# Fitting a minibinder to a UBC core domain-containing protein

How can one binder suit both the oily face of a helix and the charged strands beside it? The helix offers leucine, tyrosine and valine, while the strands mix hydrophobic side chains with lysine and arginine, which need water or a polar partner. This is the problem posed by our site on a UBC core domain-containing protein from Protostomia.

Target: MAQPTSSALRALALEYKSLLDEPVEGFRVKLVNDDNLFEWEVAIFGPPDTLYQGGYFKAHMKFPPDYPYSPPSIRFLTKVWHPNVYENGDLCISILHPPVDDPQSGELPCERWNPTQNVRTILLSVISLLNEPNTFSPANVDASVMYRRWRDSRGKDKEYENIIRSDPTSKLSKYVSVTYTQL

Starting binder, 92 residues: SKKAEGMSWQEILELMKEIDAKYKETGDEKYLDELIEIFDDYGDLVLERLIEAVKKGEKNAKENLLFFGQAAEQLIDFIIRRRERREGRFNR

A model of the two together, with the target as the first chain:
Amino acid sequence: MAQPTSSALRALALEYKSLLDEPVEGFRVKLVNDDNLFEWEVAIFGPPDTLYQGGYFKAHMKFPPDYPYSPPSIRFLTKVWHPNVYENGDLCISILHPPVDDPQSGELPCERWNPTQNVRTILLSVISLLNEPNTFSPANVDASVMYRRWRDSRGKDKEYENIIRSDPTSKLSKYVSVTYTQL
Amino acid sequence: SKKAEGMSWQEILELMKEIDAKYKETGDEKYLDELIEIFDDYGDLVLERLIEAVKKGEKNAKENLLFFGQAAEQLIDFIIRRRERREGRFNR
Repeated sequence: MAQPTSSALRALALEYKSLLDEPVEGFRVKLVNDDNLFEWEVAIFGPPDTLYQGGYFKAHMKFPPDYPYSPPSIRFLTKVWHPNVYENGDLCISILHPPVDDPQSGELPCERWNPTQNVRTILLSVISLLNEPNTFSPANVDASVMYRRWRDSRGKDKEYENIIRSDPTSKLSKYVSVTYTQL
Repeated sequence: SKKAEGMSWQEILELMKEIDAKYKETGDEKYLDELIEIFDDYGDLVLERLIEAVKKGEKNAKENLLFFGQAAEQLIDFIIRRRERREGRFNR
């Protein structure tokens, strides 16, 4: 196992405190284990005026020992139907991809990981991706097909919207989301 | 849940708290299954009444709503663990 650097540990401690003190709207963070800054649990509340409104999603972020020089990974633990989320929950998003020039990816090099990124910028990019999927090289082809039908019909084809809202935990998710909205 | 038949929403909330406490004391996941049934049957009602109580400024209403949301979140975590056990036979 690679040993974390003292700079990675200090960076993550500062970012974690910052996100507790000033949360990104629609996100809450905590450590998976209180003694490990390299594994975070992220609660994600579906943004208002989006297809994910009223949703509650959980993900794990895992940070490399050389953070921020290498990106973390994100895996959803709750089911998320999205063109860029694999069946196993792994999130495929350009901000977390290594800084290589791959013109076949459909990703601009400036959109990829660089060490000036942090958890705050990652979380904002996740919100943006939820609403604007990358269909060029989808992680979930069936979701990409449904998304394109929804987009091309200007929202009249409801299949994508309906499957997003049909998650088996959706009733409990509503209870969580409404609770934190009211408090 | 047949346990909650005839109860007021306040009594159902107290039952939820009692079952949660039993889970916290014993670690026995049967209590989480009981909570799922009560949330399925009565969660909408209890949430609606808790929101009204918060708006009226009733004593302990915010603490009760927080409990309700945290219990719901715990049940989501339990459902995740149960899925993982079925697929991977995790020791949990």

Every structure and every effect on binding here is computed, not measured. The binder's helices 2 and 3 lie against the target helix carrying L172 and Y175, and helix 3 also reaches the target's strand residues Y56 and K58. Each step changes the best binder so far, called the current lead.

Step 1. Problem: What does K22E+G69E+I80R do to binding? Solution: Predicted binding weakens, so the starting design stays. On binder helix 3, I80 rests against target L77 and T78. R80 gives up L77 for a salt bridge to target D167 and a hydrogen bond to the Y56 backbone. Binder E69 hydrogen-bonds to target T179, which loses its contact with binder L65, while position 22 makes no lasting contact. The new polar bonds may not repay the lost packing.

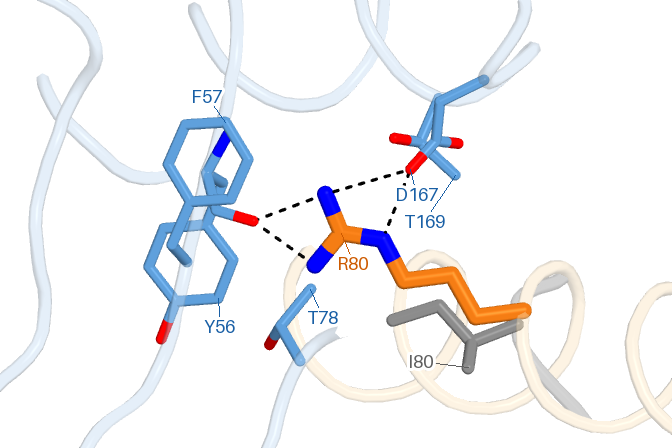
I80R with the old binder overlaid on the new pose, showing the old side chain in gray, the new in orange, and target residues including Y56, T78 and D167 in blue. Here and below, any dashes link polar atoms that lie close in one sampled model; the description keeps to bonds found in a majority of the models.

Step 2. Problem: Does L65N+E73Y+R83N favor or disfavor binding? Solution: It strongly disfavors predicted binding and is dropped. In the current lead, L65 lies against target T179, Q182 and L183, E73 bonds to target Y56 and K58, and R83 only grazes the target. The variant cannot be placed reliably, so lost hydrophobic packing and charge pairing are only plausible causes.

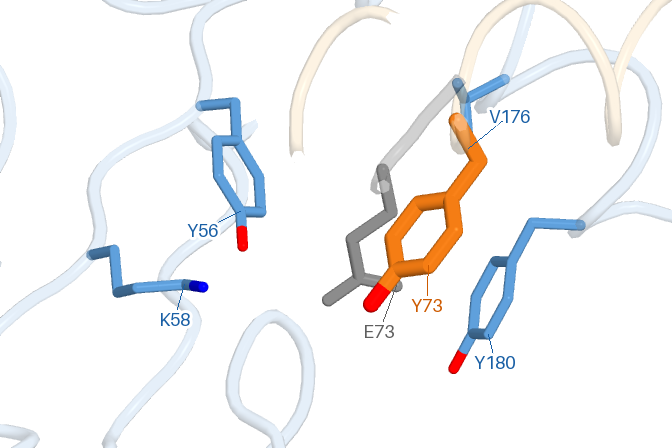
E73Y with target Y56, K58, V176 and Y180.

Step 3. Problem: Should F90L+R92Q be avoided? Solution: No, it boosts predicted binding and becomes the current lead. Both positions sit in the binder's terminal loop, and neither holds a steady contact before or after. The contacts do not explain this gain.

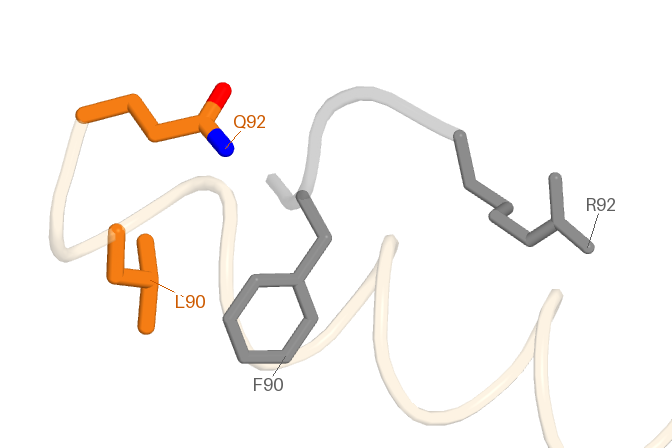
F90L+R92Q in overlay, with no target residue near enough to draw.

Step 4. Problem: Which way does binding move with L75F+I80M? Solution: Sharply downward in the prediction, so neither change is kept. Binder F75 still meets target L172, as leucine does, but binder F39 loses that contact. Binder M80 retains only T78 of isoleucine's target partners, currently K58, L77 and T78. Both replacements are hydrophobic, which suggests that shape matters too.

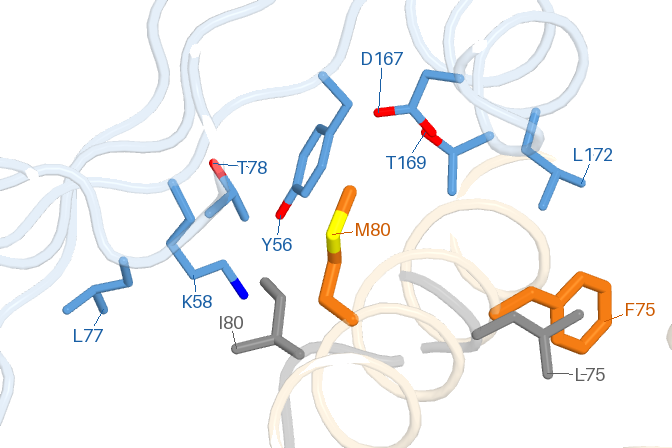
L75F+I80M with target residues including K58, L77, T78 and L172.

Step 5. Problem: Is the binder improved by K62E+G69R? Solution: It appears not; modelled binding worsens and the current lead stands. Binder E62 loses lysine's contact with target L183. Binder R69 presses on target V178 and T179, where glycine makes little contact, but binder L65 lets go of target Q182 and L183. A long side chain at 69 may disturb its neighbor's packing.

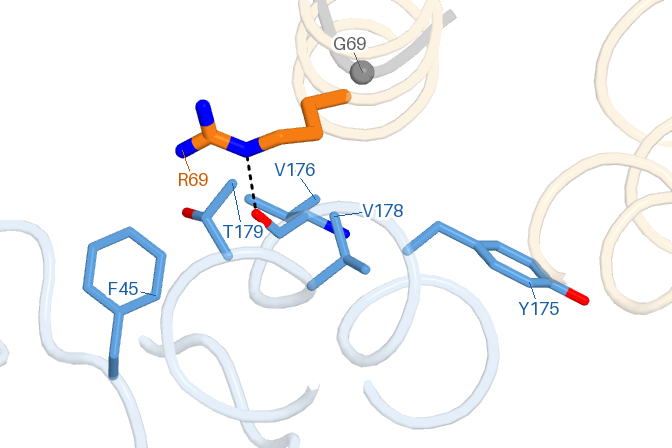
G69R with target residues including V176, V178 and T179.

Step 6. Problem: What consequence does I51Y+E84W have? Solution: Computed binding becomes much weaker, and the pair is discarded. On binder helix 2, Y51 adds contact with target V178 and a hydrogen bond to Q182. Binder W84 trades glutamate's salt bridge with target R75 for packing against L77, which binder I80 no longer touches. That trade may be the costly part, though the changes are not tested separately.

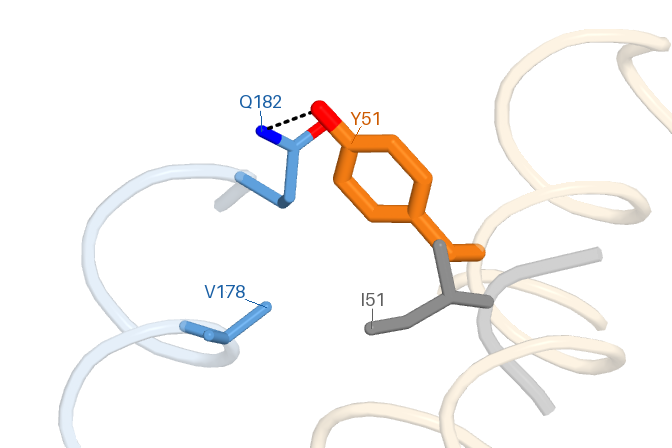
I51Y with target V178 and Q182.

Step 7. Problem: Does G43Q+I76Q help or hinder binding? Solution: It greatly hinders predicted binding and is set aside. Binder I76 nestles against target Y56, T169 and L172, whereas Q76 stops packing against Y56 and hydrogen-bonds to S173 and the target backbone. Binder Q43 bonds to target Y175, which glycine only brushes, but binder D40 and D44 lose their backbone hydrogen bonds. Burying polar amides may cost more than their bonds return.

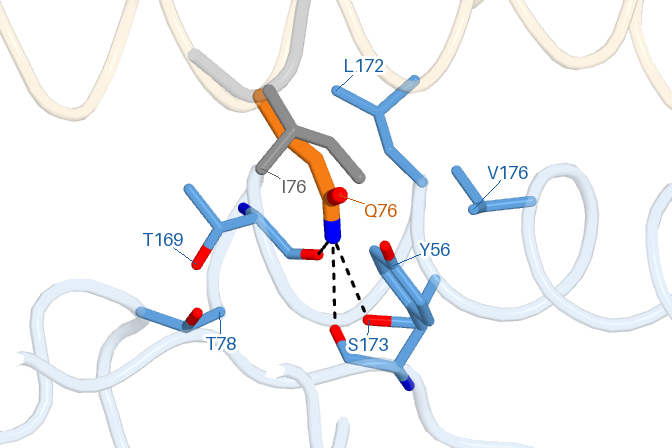
I76Q with target residues including Y56, T169, L172 and S173.

Step 8. Problem: Is D44Y+E73L one to avoid? Solution: Yes, predicted binding drops, so the current lead stays. Binder Y44 keeps only its backbone hydrogen bond to target Y175, giving up aspartate's salt bridge to K174. Binder L73 still touches target Y56 but cannot hydrogen-bond to it or pair with K58. Removing either acid from beside a lysine could contribute.

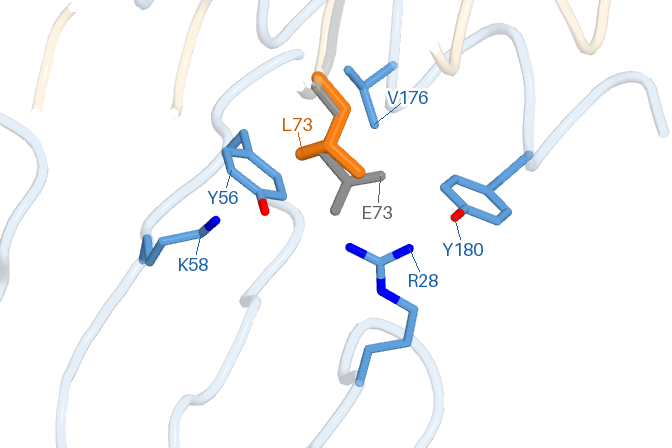
E73L with target residues including R28, Y56 and K58.

Step 9. Problem: In which direction does I79L+I80F shift binding? Solution: Steeply downward in the model, and it is not kept. Binder position 79 touches target T169 either way. Binder F80, however, only skims target T78 and loses isoleucine's contacts with K58 and L77. A flat ring seems a poor match for this patch.

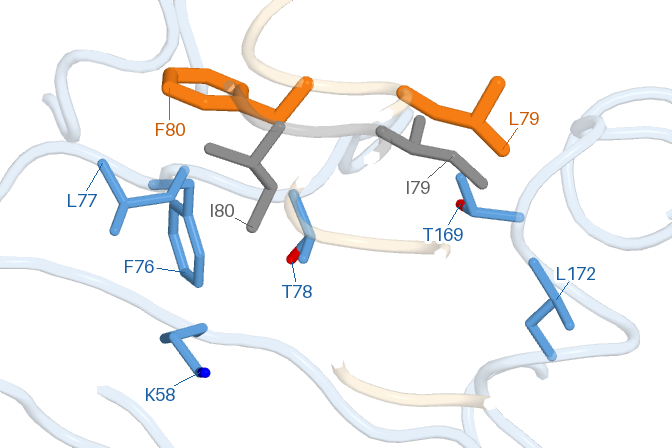
I79L+I80F with target residues including K58, L77, T78 and T169.

Step 10. Problem: Does D44A+I51L+I79H improve the binder? Solution: It appears so; predicted binding strengthens and all three changes carry forward. Binder L51 reaches target V178 as well as Q182, and binder H79 keeps the contact with target T169. Binder A44 retains its backbone bond to target Y175 but loses the K174 salt bridge, which thus looks dispensable. The extra packing at 51 may help, but no change can be credited alone.

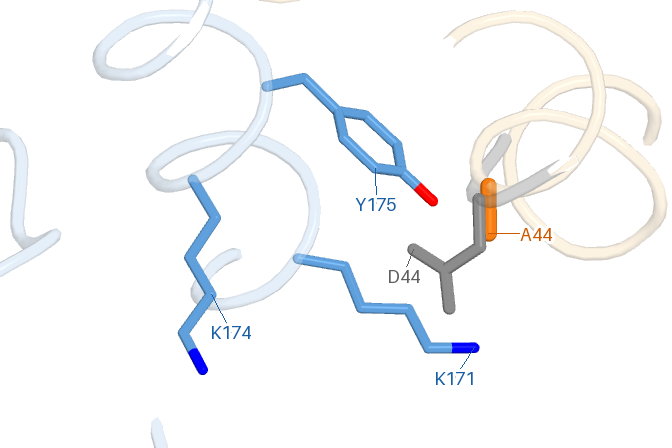
D44A with target K171, K174 and Y175.

Step 11. Problem: What happens to binding with G43E+E73D+E84I? Solution: It is predicted to weaken, leaving the current lead in place. Binder E43 engages target K171 and Y175, but binder A44 loses its backbone bond to Y175. The shorter D73 keeps target Y56 and K58 while missing glutamate's hydrogen bond to Y180, and binder I84 forfeits the salt bridge to target R75. Any of these losses could matter.

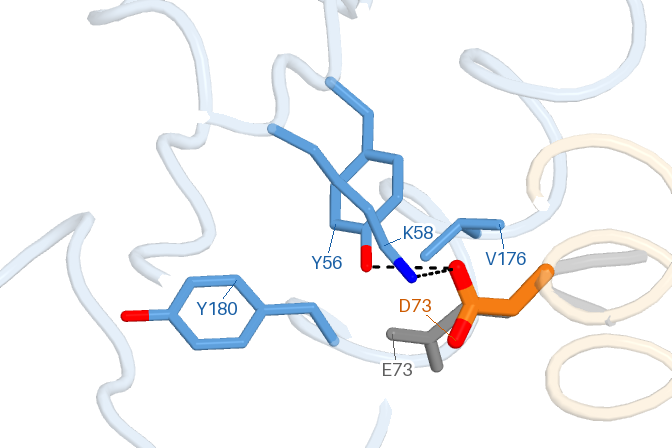
E73D with target Y56, K58, V176 and Y180.

Step 12. Problem: Does L66V+N91P favor or disfavor binding? Solution: It favors predicted binding and becomes the current lead. On binder helix 3, V66 touches target L183 just as leucine does, while loop position 91 has no stable contact either way. Binder E73 gains a salt bridge to target R28 but loses its Y180 bond, and the backbone of binder D40 bonds to target K171 again. The benefit may therefore be indirect.

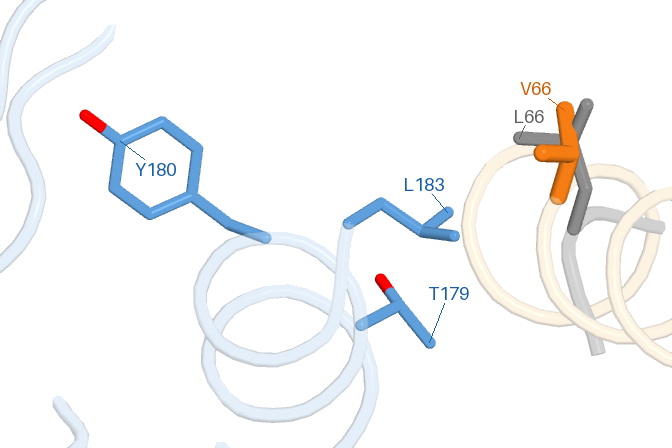
L66V with target T179, Y180 and L183.

Step 13. Problem: Should L51I+I80Y be avoided? Solution: Yes, computed binding falls sharply and the pair is dropped. Returning binder position 51 to isoleucine loses target V178. Binder Y80 holds target L77 but not K58 or T78, and the salt bridge from binder E84 to target R75 disappears. Thinner packing in both regions is a likely cause.

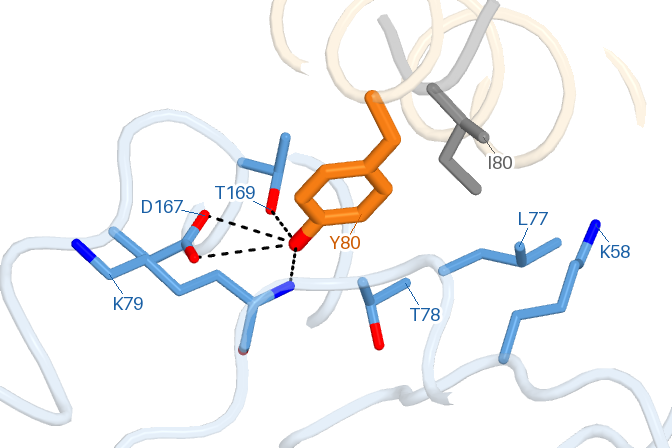
I80Y with target residues including K58, L77 and T78.

Step 14. Problem: Which way does G69E+I76T move binding? Solution: Far downward in the prediction, so the current lead holds. Binder E69 adds bonds to target R28 and T179 that glycine lacks. The smaller T76 keeps target Y56 and gains K58 but loses L172 and S173, and binder F39 also leaves L172. Uncovering that leucine may outweigh the new bonds.

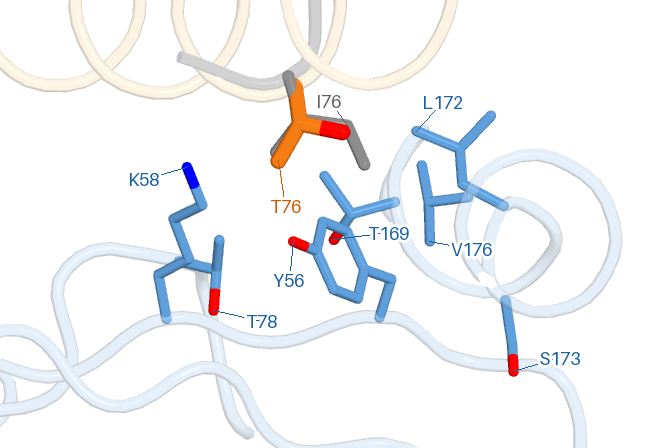
I76T with target residues including Y56, K58, L172 and S173.

Step 15. Problem: Is the binder improved by A72M+I80T? Solution: It appears not; predicted binding is much worse and the pair is rejected. In the current lead, A72 sits against target Y175 and I80 against target K58, L77 and T78. Methionine might crowd the first spot and threonine underfill the second, but there is no dependable structure to check.

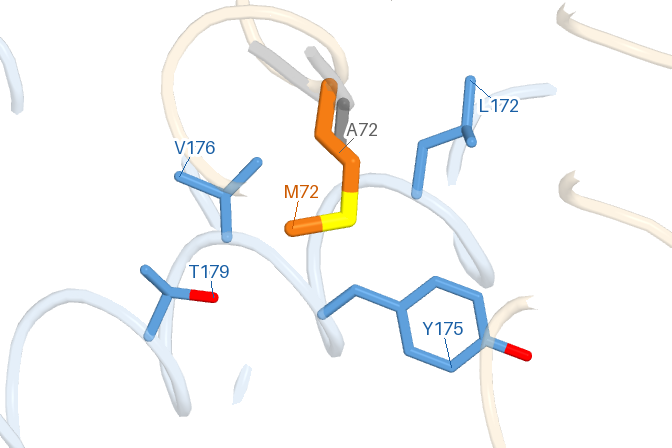
A72M with target L172, Y175, V176 and T179.

The best design comes from step 12 and carries D44A+I51L+L66V+I79H+F90L+N91P+R92Q. Its predicted binding is far better than that of the starting design.

Final binder: SKKAEGMSWQEILELMKEIDAKYKETGDEKYLDELIEIFDDYGALVLERLLEAVKKGEKNAKENLVFFGQAAEQLIDFHIRRRERREGRLPQ

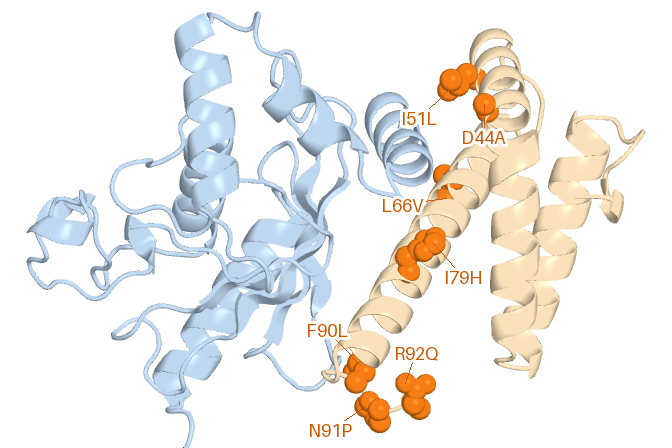
The final complex, with the target pale blue, the binder pale orange and side chains that differ from the start as orange spheres.

What does this target want? Along its helix, the predictions favor hydrophobic cover: binder F39, L75 and I76 around target L172, binder F39, L47, F68 and A72 around target Y175, and binder L51, L65 and V66 over the target stretch from V178 to L183. Toward the strands, they favor isoleucine at binder positions 76 and 80, with acids facing the basic residues. Binder E73 pairs with target R28 and K58, binder D77 with target K58, and binder E84 with target R75.

The predictions also favor keeping binder positions 43, 69 and 72 small. They argue against polar replacements at 76, losing the glutamates at 73 and 84, and swapping I80 for a longer, aromatic or polar side chain. Since every change comes with others, these preferences are inferences, but new polar bonds repeatedly fail to improve predicted binding when existing packing is lost.